The starting design is a three-helix minibinder of 77 residues, set against a histone deacetylase interacting domain-containing protein from Trifolium subterraneum, or possibly one domain of it. Nothing here rests on experiment: all structures and binding effects are computational predictions.

Target: MKDSSNEMSQISLDQANMYLTEIKDAFKDDMGKFNEFLMSMRDFTTKRIDMVGLKSRVKELFKGHNQLLVKFNAFLPNEAEVEDEDEVSSRRQPVVNSEYAMKYVLNVKIKFRHNPQIYKSFVDIMKMYKNKDKSTEEVRQMVISLFEGHQDLVDGFMVFLG

Starting design: MDEEEAWAQLWFYFYAALKELLNEEEEELAEALSSSDGDSGEEDAAEAKFITDFLEDFDEFEEMYEAYRILRELENN

The two are predicted to dock like this:
């Protein structure tokens, strides 16, 4: 009887990958249109156009490709409340995957948005590992020190070191 | 999570998907360009340059994406 239950409104990383591939394939004979899609996304994220402007450009661009337009609209966040990301998911042993890693980076960025030097230091530590300047254990200690007082971020990072 | 956080997550996921797709395309275009002296390569080269310039406009997401990639490498070791 109740039909107000809905799917989660948030796009998954896999859905984003599949969608971009569909757009690219649809416009493989006219890559200028794929670039126009990218420019429309950039204009929206840099606040040169608003959501109405973005939808109008995408609607025009996807004429003849109705499924692409339907998927675009389905991926947009509604103004309805976003589901709360509660402590329950941090209590479970998380599955380390692309989404977990992306959410971890996003969380660091957001948590330190008023002190971005800490976020920048985290990025630098990751680069030191990538460039082989620091070992895994050295990076562990640096992250523990950097996120002192933020045990949730320390614990979340240790998941990657497994 | 407020609306700004929801939008940031959407764009970061879209950026990551775009980056992975465009990096594969950019590598294919670079190989095609260096193996052909070709007239057909000018449109492909212009697209690769556009994609590169597009990625530079999202420098904060680029930093986040790079850190994400390194976390995945760290986990796999």
């Amino acid at each position: 009887m109740k039909d107000s239950s809905n799917e989660m409104s948030q796009i998954s990383l896999d859905q984003a990958n599949m969608y971009l591939t569909e757009i690219k394939d649809a416009f493989k004979d006219d890559m200028g249109k794929f670039n126009e899609f990218l420019m429309s996304m950039r204009d929206f994220t840099t606040k040169r156009i608003d959501m109405v402007g973005l939808k109008s450009r995408v609607k025009e661009l996807f004429k003849g490709h109705n499924q692409l337009l339907v998927k675009f609209n389905a991926f947009l966040p509604n103004e309805a409340e976003v589901e709360d990301e509660d402590e329950v998911s941090s209590r479970r042993q998380p599955v380390v995957n692309s989404e977990y890693a992306m959410k971890y980076v996003l969380n660091v960025k957001i948590k330190f948005r008023h002190n971005p030097q800490i976020y920048k230091s985290f990025v630098d530590i990751m680069k030191m590992y990538k460039n082989k300047d620091k070992s895994t254990e050295e990076v562990r200690q640096m992250v523990i020190s950097l996120f002192e007082g933020h045990q949730d971020l320390v614990d979340g990072f240790m998941v990657f070191l497994g | 999570m407020d609306e700004e956080e929801a939008w940031a997550q959407l764009w970061f996921y879209f950026y990551a998907a775009l980056k992975e797709l465009l990096n594969e395309e950019e590598e294919e275009l670079a190989e095609a360009l260096s193996s052909s002296d070709g007239d057909s390569g000018e449109e492909d080269a212009a697209e690769a340059k556009f994609i590169t310039d597009f990625l530079e406009d999202f420098d904060e997401f680029e930093e986040m994406y790079e850190a994400y990639r390194i976390l995945r490498e760290l986990e796999n070791n």

The binder's first helix lays Trp7, Trp11 and Phe14 against a hydrophobic target surface that includes Leu20, Met41 and Phe44, while its Tyr13 reaches across to the target's Met102. The second helix covers the target's Leu38 and Arg42. The third sets Met64, Ala67 and Leu71 along the target's Val105, Met126 and Phe157, with salt bridges to nearby lysines. Each candidate is built from, and compared with, the best design so far, called the template.

## Candidate 1: position 67

Replacing alanine 67 with valine is computed to be favorable. On the binder's third helix, alanine reaches only the target's Val105, whereas valine also meets Phe122, Val123 and Met126. Its two extra methyl groups probably fill spare hydrophobic space. Val67 enters the template.

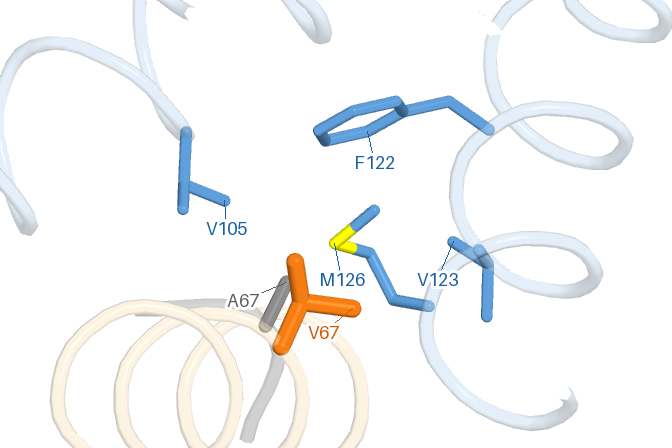
Alanine 67 (gray) to valine (orange), with the target's Val105, Phe122, Val123 and Met126 in blue. Dashes in these pictures mark polar contacts in a single prediction; the text follows the consensus of the predictions, so the two can differ.

## Candidate 2: positions 7, 75 and 77

Changing tryptophan 7 to histidine, glutamate 75 to arginine and asparagine 77 to serine weakens the modelled interaction. His7 keeps the target's Phe44 but gives up Met51, Leu76 and Pro77. Arg75 adds contact with the target's Phe160 and a hydrogen bond to the Val159 backbone, while Ser77 preserves the bond to the target's Tyr129. The decline cannot be assigned to one replacement, and none is kept.

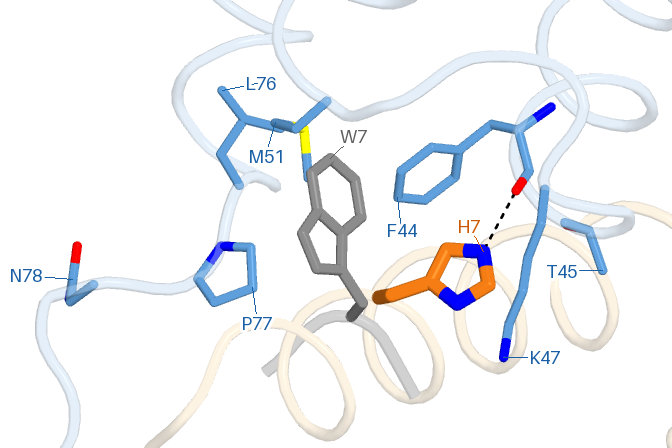
Tryptophan 7 to histidine, beside the target's Phe44, Met51, Leu76 and Pro77.

## Candidate 3: positions 10, 57 and 73

With leucine 10 changed to isoleucine, aspartate 57 to histidine and glutamate 73 to alanine, the candidate underperforms in silico. Ile10 trades the target's Ile11 for Pro77. Removing the two acids breaks salt bridges to the target's Arg42 and Lys130, although the binder's Glu66 takes over the latter. Lost charge pairing may contribute, but the replacements are not tested separately. The template stands.

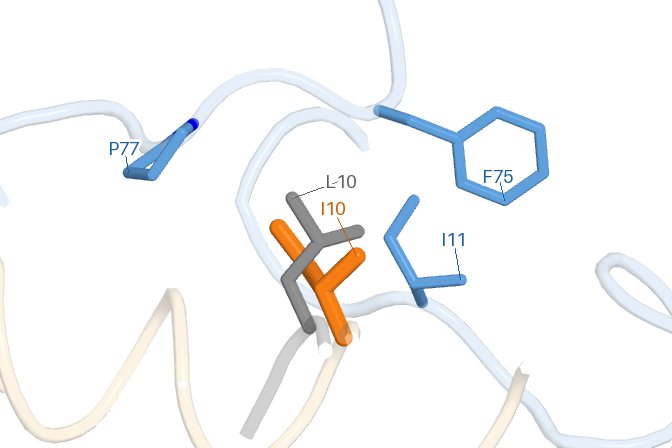
Leucine 10 to isoleucine, with the target's Ile11, Phe75 and Pro77.

## Candidate 4: position 64

Methionine 64 to isoleucine is expected to reduce affinity. From the third helix, methionine spans the target's Val105, Leu106 and Lys109, while isoleucine retains only the first two. The shorter, branched side chain seems to have less reach in this arrangement, and methionine stays.

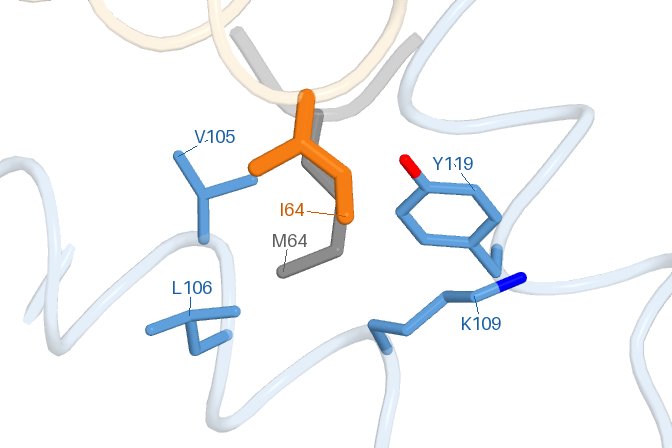
Methionine 64 to isoleucine, near the target's Val105, Leu106, Lys109 and Tyr119.

## Candidate 5: position 13

Tyrosine 13 to isoleucine is superior by the score. This first-helix residue keeps the target's Ile11, Leu13 and Met102 and lets go of Ser12 and Glu99. A compact aliphatic group may suit these nonpolar neighbors better than a bulky phenol. The binder's Ala8 also gains the target's Leu106, suggesting that the helix settles a little differently. Ile13 is carried forward.

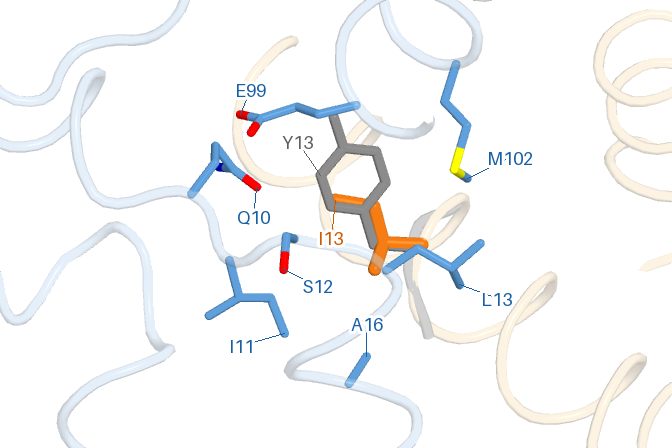
Tyrosine 13 to isoleucine, among the target's Ile11, Ser12, Leu13, Glu99 and Met102.

## Candidate 6: position 64

On the updated template, methionine 64 to isoleucine makes the modelled interaction much weaker. Isoleucine now holds the target's Val105 and Lys109 but misses Leu106, and the binder's first helix loses contacts with the target's Gln10, Ile11 and Leu13. Again it covers only part of methionine's site, though that hardly explains so large a drop. Met64 remains.

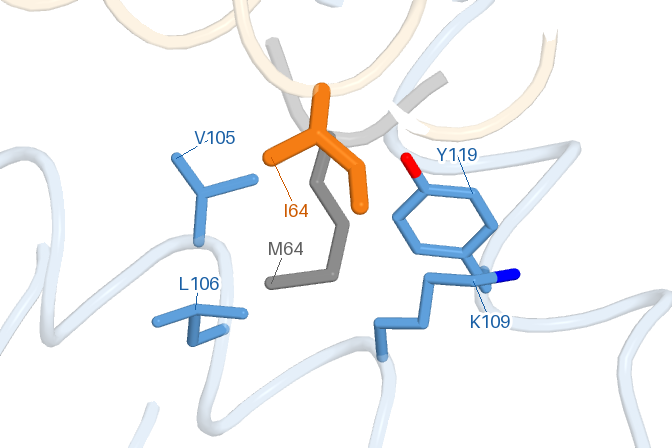
Methionine 64 to isoleucine, shown with the target's Val105, Leu106, Lys109 and Tyr119.

## Candidate 7: positions 17, 54 and 67

The combination of alanine 17 to tryptophan, phenylalanine 54 to leucine and valine 67 to tyrosine is computed to be highly unfavorable. The complex cannot be modelled reliably, so the new contacts are unknown. In the template, Ala17 lies against the target's Ala16 and Asn17, Phe54 covers Leu38 and Arg42, and Val67 occupies its hydrophobic recess. Crowding by large rings at the two small positions is a plausible but unproven cause. All three replacements are discarded.

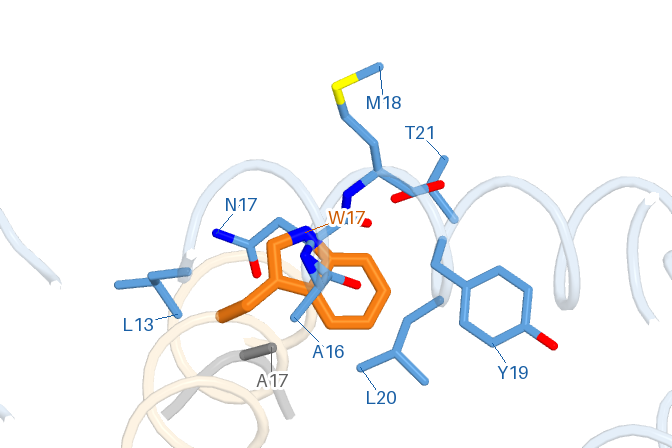
Alanine 17 to tryptophan, with the variant laid onto the earlier pose near the target's Leu13, Ala16, Asn17 and Leu20.

## Candidate 8: position 61

Phenylalanine 61 to tyrosine is computed to be essentially neutral. Neither ring makes a persistent target contact from this third-helix position, so the added hydroxyl appears to have no partner here. The template keeps phenylalanine.

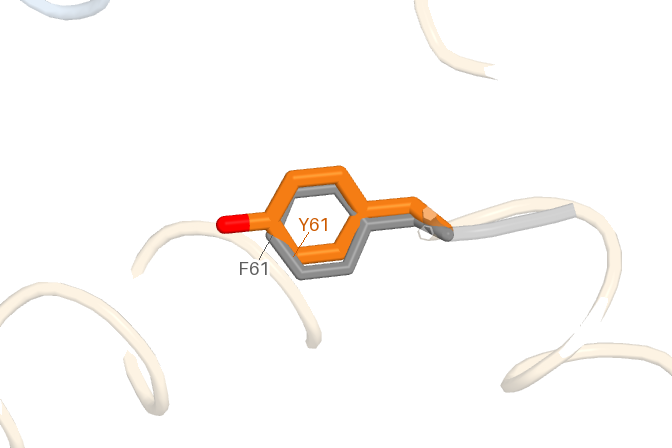
Phenylalanine 61 to tyrosine, with no target residue near enough to draw.

## Candidate 9: positions 9, 14 and 18

Together, glutamine 9 to arginine, phenylalanine 14 to leucine and leucine 18 to methionine are expected to reduce affinity sharply. All lie on the first helix. Arg9 keeps the target's Leu106 but loses Gln10 and Lys103, and Leu14 keeps Leu20 and Met41 but loses Phe37 and Leu38. Met18 adds the target's Met41. Removing the ring at 14 may leave a hydrophobic site underfilled, although its share of the loss is uncertain. Nothing is carried forward.

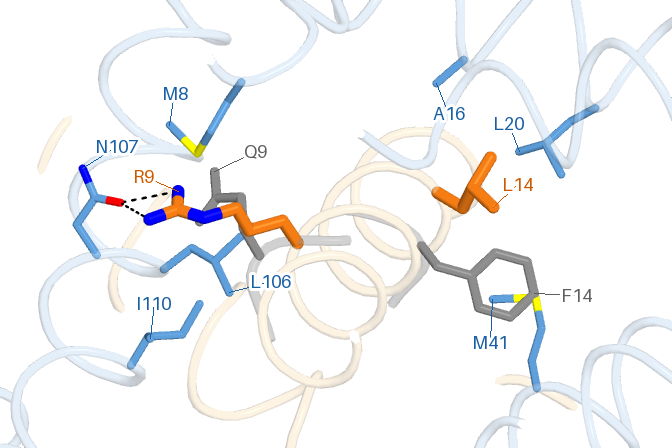
Glutamine 9 to arginine and phenylalanine 14 to leucine, with the target's Ala16, Leu20, Met41, Leu106 and Ile110.

## Candidate 10: position 4

Glutamate 4 to aspartate performs on a par with the template in silico. The replacement shortens the side chain but preserves its charge, and neither acid, near the start of the first helix, consistently engages the target. Glu4 stays.

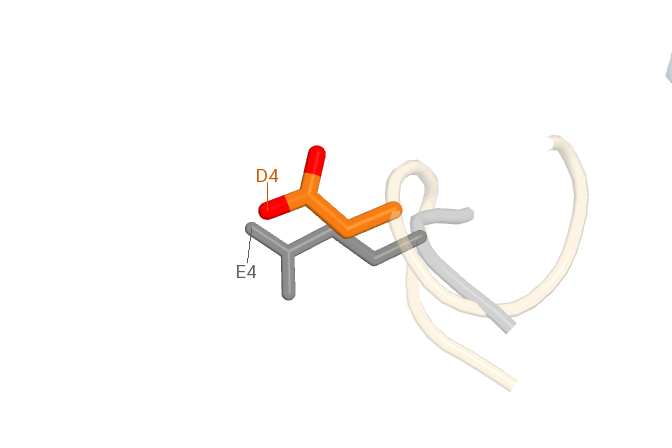
Glutamate 4 to aspartate, with no target residue within drawing distance.

## Candidate 11: positions 7, 11 and 61

When tryptophan 7 goes to serine, tryptophan 11 to phenylalanine and phenylalanine 61 to tyrosine, the modelled interaction gets stronger. Ser7 retains only the target's Phe44, while Phe11 keeps Met41 and Thr45 but releases Phe44. Tyr61, without effect on its own earlier, now hydrogen-bonds to the target's Thr45. The binder's Leu10 also exchanges the target's Ile11 for Met41 and Phe75.

Removing two indoles may let the first helix seat better and give the tyrosine access to its partner, though the credit belongs to the set. Since Ser7 sheds the same contacts as His7, that loss alone is unlikely to explain candidate 2. All three replacements join the template.

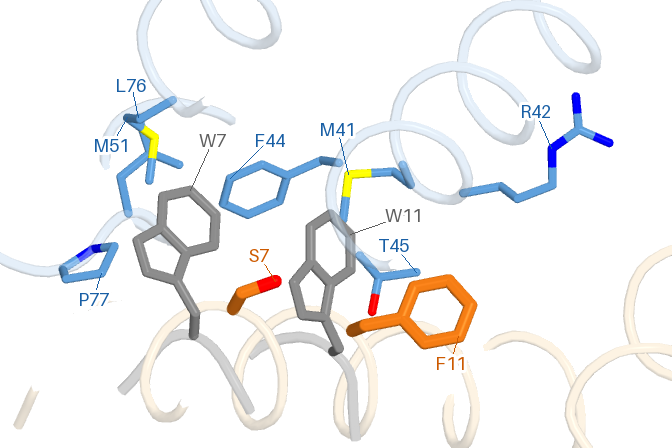
Tryptophan 7 to serine and tryptophan 11 to phenylalanine, facing the target's Met41, Phe44, Thr45, Met51 and Pro77.

## Candidate 12: positions 8, 17 and 50

A candidate carrying alanine 8 to methionine, alanine 17 to glycine and phenylalanine 50 to leucine outperforms the template in silico. Met8 extends beyond the target's Leu106 to Lys109 and Ile110, while Gly17 only grazes the target. On the second helix, Leu50 keeps the target's Asn35 and Leu38 and swaps Met39 for Met31 and Phe34. The binder's Glu4 also forms a salt bridge with the target's Arg113. Broader nonpolar coverage plausibly helps, but the individual contributions are unresolved. This becomes the template.

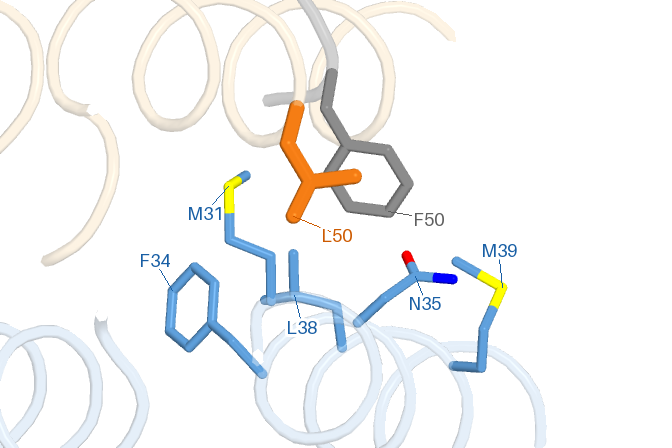
Phenylalanine 50 to leucine, against the target's Met31, Phe34, Asn35, Leu38 and Met39.

## Candidate 13: position 10

Leucine 10 to arginine is inferior by the score. Leucine nestles among the target's Met41, Phe44 and Phe75, whereas arginine merely brushes Ala74, Phe75 and Asn78. The binder moves on the target, its Glu4 parting from Arg113 and its Met8 from Lys109. The likely reason is the cost of burying a charged group in a hydrophobic site. Leu10 is retained.

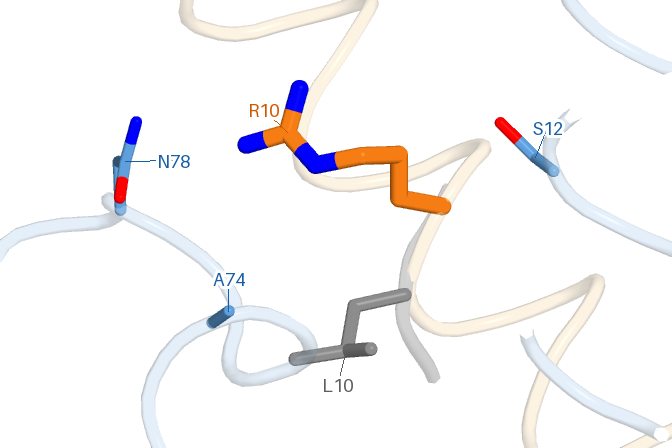
Leucine 10 to arginine, with the old binder laid onto the new pose beside the target's Ser12, Ala74 and Asn78.

## Candidate 14: positions 10, 50 and 75

Combining leucine 10 to arginine, leucine 50 to phenylalanine and glutamate 75 to alanine weakens the modelled interaction greatly. Arg10 again leaves the hydrophobic site, and the binder is again displaced. Phe50 touches the target's Leu38 and Met39 but misses Met31, Phe34 and Asn35, and Ala75 exchanges the target's Val96 for Phe160. The drop exceeds that with arginine alone, suggesting a further cost from one or both of the other replacements. The template is unchanged.

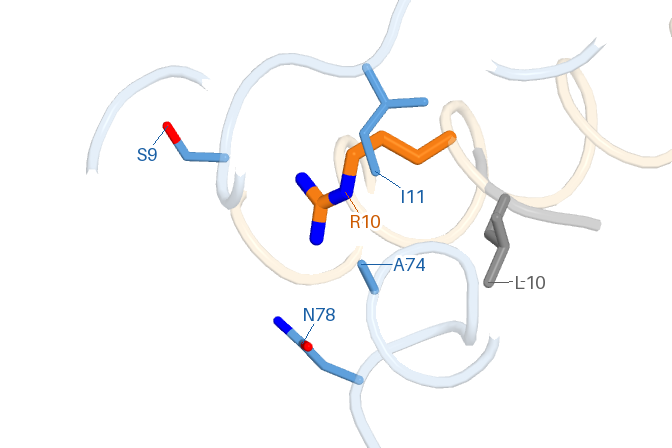
Leucine 10 to arginine, with the old binder overlaid on the new pose near the target's Ser9, Ile11, Ala74 and Asn78.

## Candidate 15: position 64

In the present template, methionine 64 to isoleucine is expected to leave affinity about the same. This time isoleucine reaches all of the target's Val105, Leu106 and Lys109. Covering the whole patch may therefore matter more than which side chain does it, with isoleucine managing this only in some surroundings. Met64 is kept.

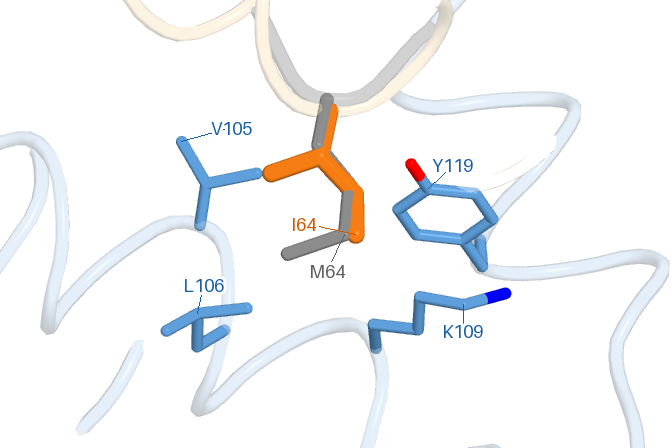
Methionine 64 to isoleucine, alongside the target's Val105, Leu106, Lys109 and Tyr119.

## Candidate 16: positions 21, 47 and 73

Changing leucine 21 to isoleucine, glutamate 47 to proline and glutamate 73 to isoleucine makes no clear difference by the score. Ile21 keeps the target's Leu20 but loses Thr21 and Lys24. Pro47 and Ile73 forfeit salt bridges to the target's Lys24 and Lys130, while the binder's Asp57 and Glu66 form bridges to Arg42 and Lys130. These new pairs may offset the losses. The replacements are not adopted.

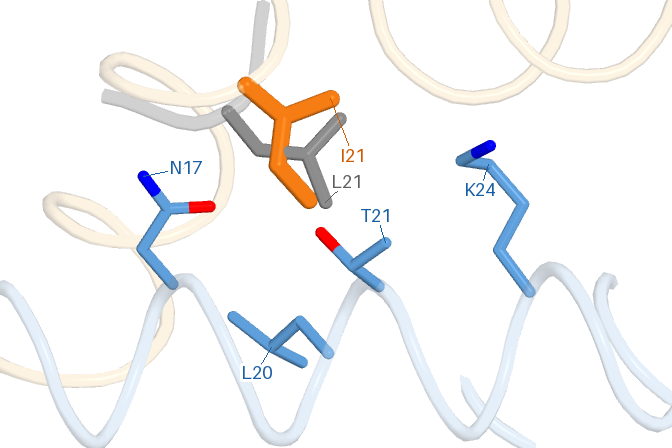
Leucine 21 to isoleucine, next to the target's Asn17, Leu20, Thr21 and Lys24.

## The resulting design

The best design overall is candidate 12, which carries Ser7, Met8, Phe11, Ile13, Gly17, Leu50, Tyr61 and Val67. It far outperforms the starting design in silico, and its interface is predicted with confidence.

Final design: MDEEEASMQLFFIFYAGLKELLNEEEEELAEALSSSDGDSGEEDAAEAKLITDFLEDFDEYEEMYEVYRILRELENN

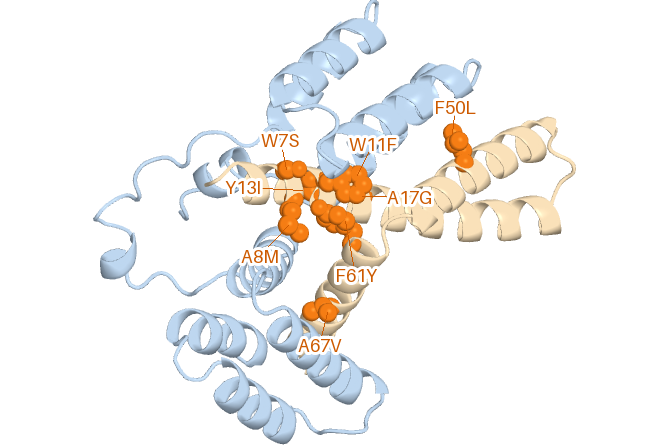
The whole final complex, with the target in pale blue, the binder in pale orange and side chains that differ from the start as orange spheres.

The predictions favor well-fitted hydrophobic side chains on all three binder helices. On the first, Leu10 and Phe14 occupy the target surface around Leu20, Met41, Phe44 and Phe75, and a compact aliphatic residue at 13 suits the target's Met102. On the second, Leu50 and Phe54 flank the target's Leu38. On the third, Met64 covers the target's Val105, Leu106 and Lys109 more dependably than isoleucine, and valine at 67 is preferred to alanine beside Phe122 and Val123. The binder's Leu71 and Leu74 extend this contact to the target's Phe157.

With support only from combined replacements, the predictions also favor smaller residues than tryptophan at binder positions 7 and 11, methionine at 8, glycine at 17 and tyrosine at 61. Acidic residues around the rim complement the target's lysines and arginines, though some of these pairings appear interchangeable. The clearest thing to avoid is arginine at binder position 10. Large rings at 17 and 67 and loss of the ring at 14 also warrant caution, as each belongs to a combination computed to be highly unfavorable.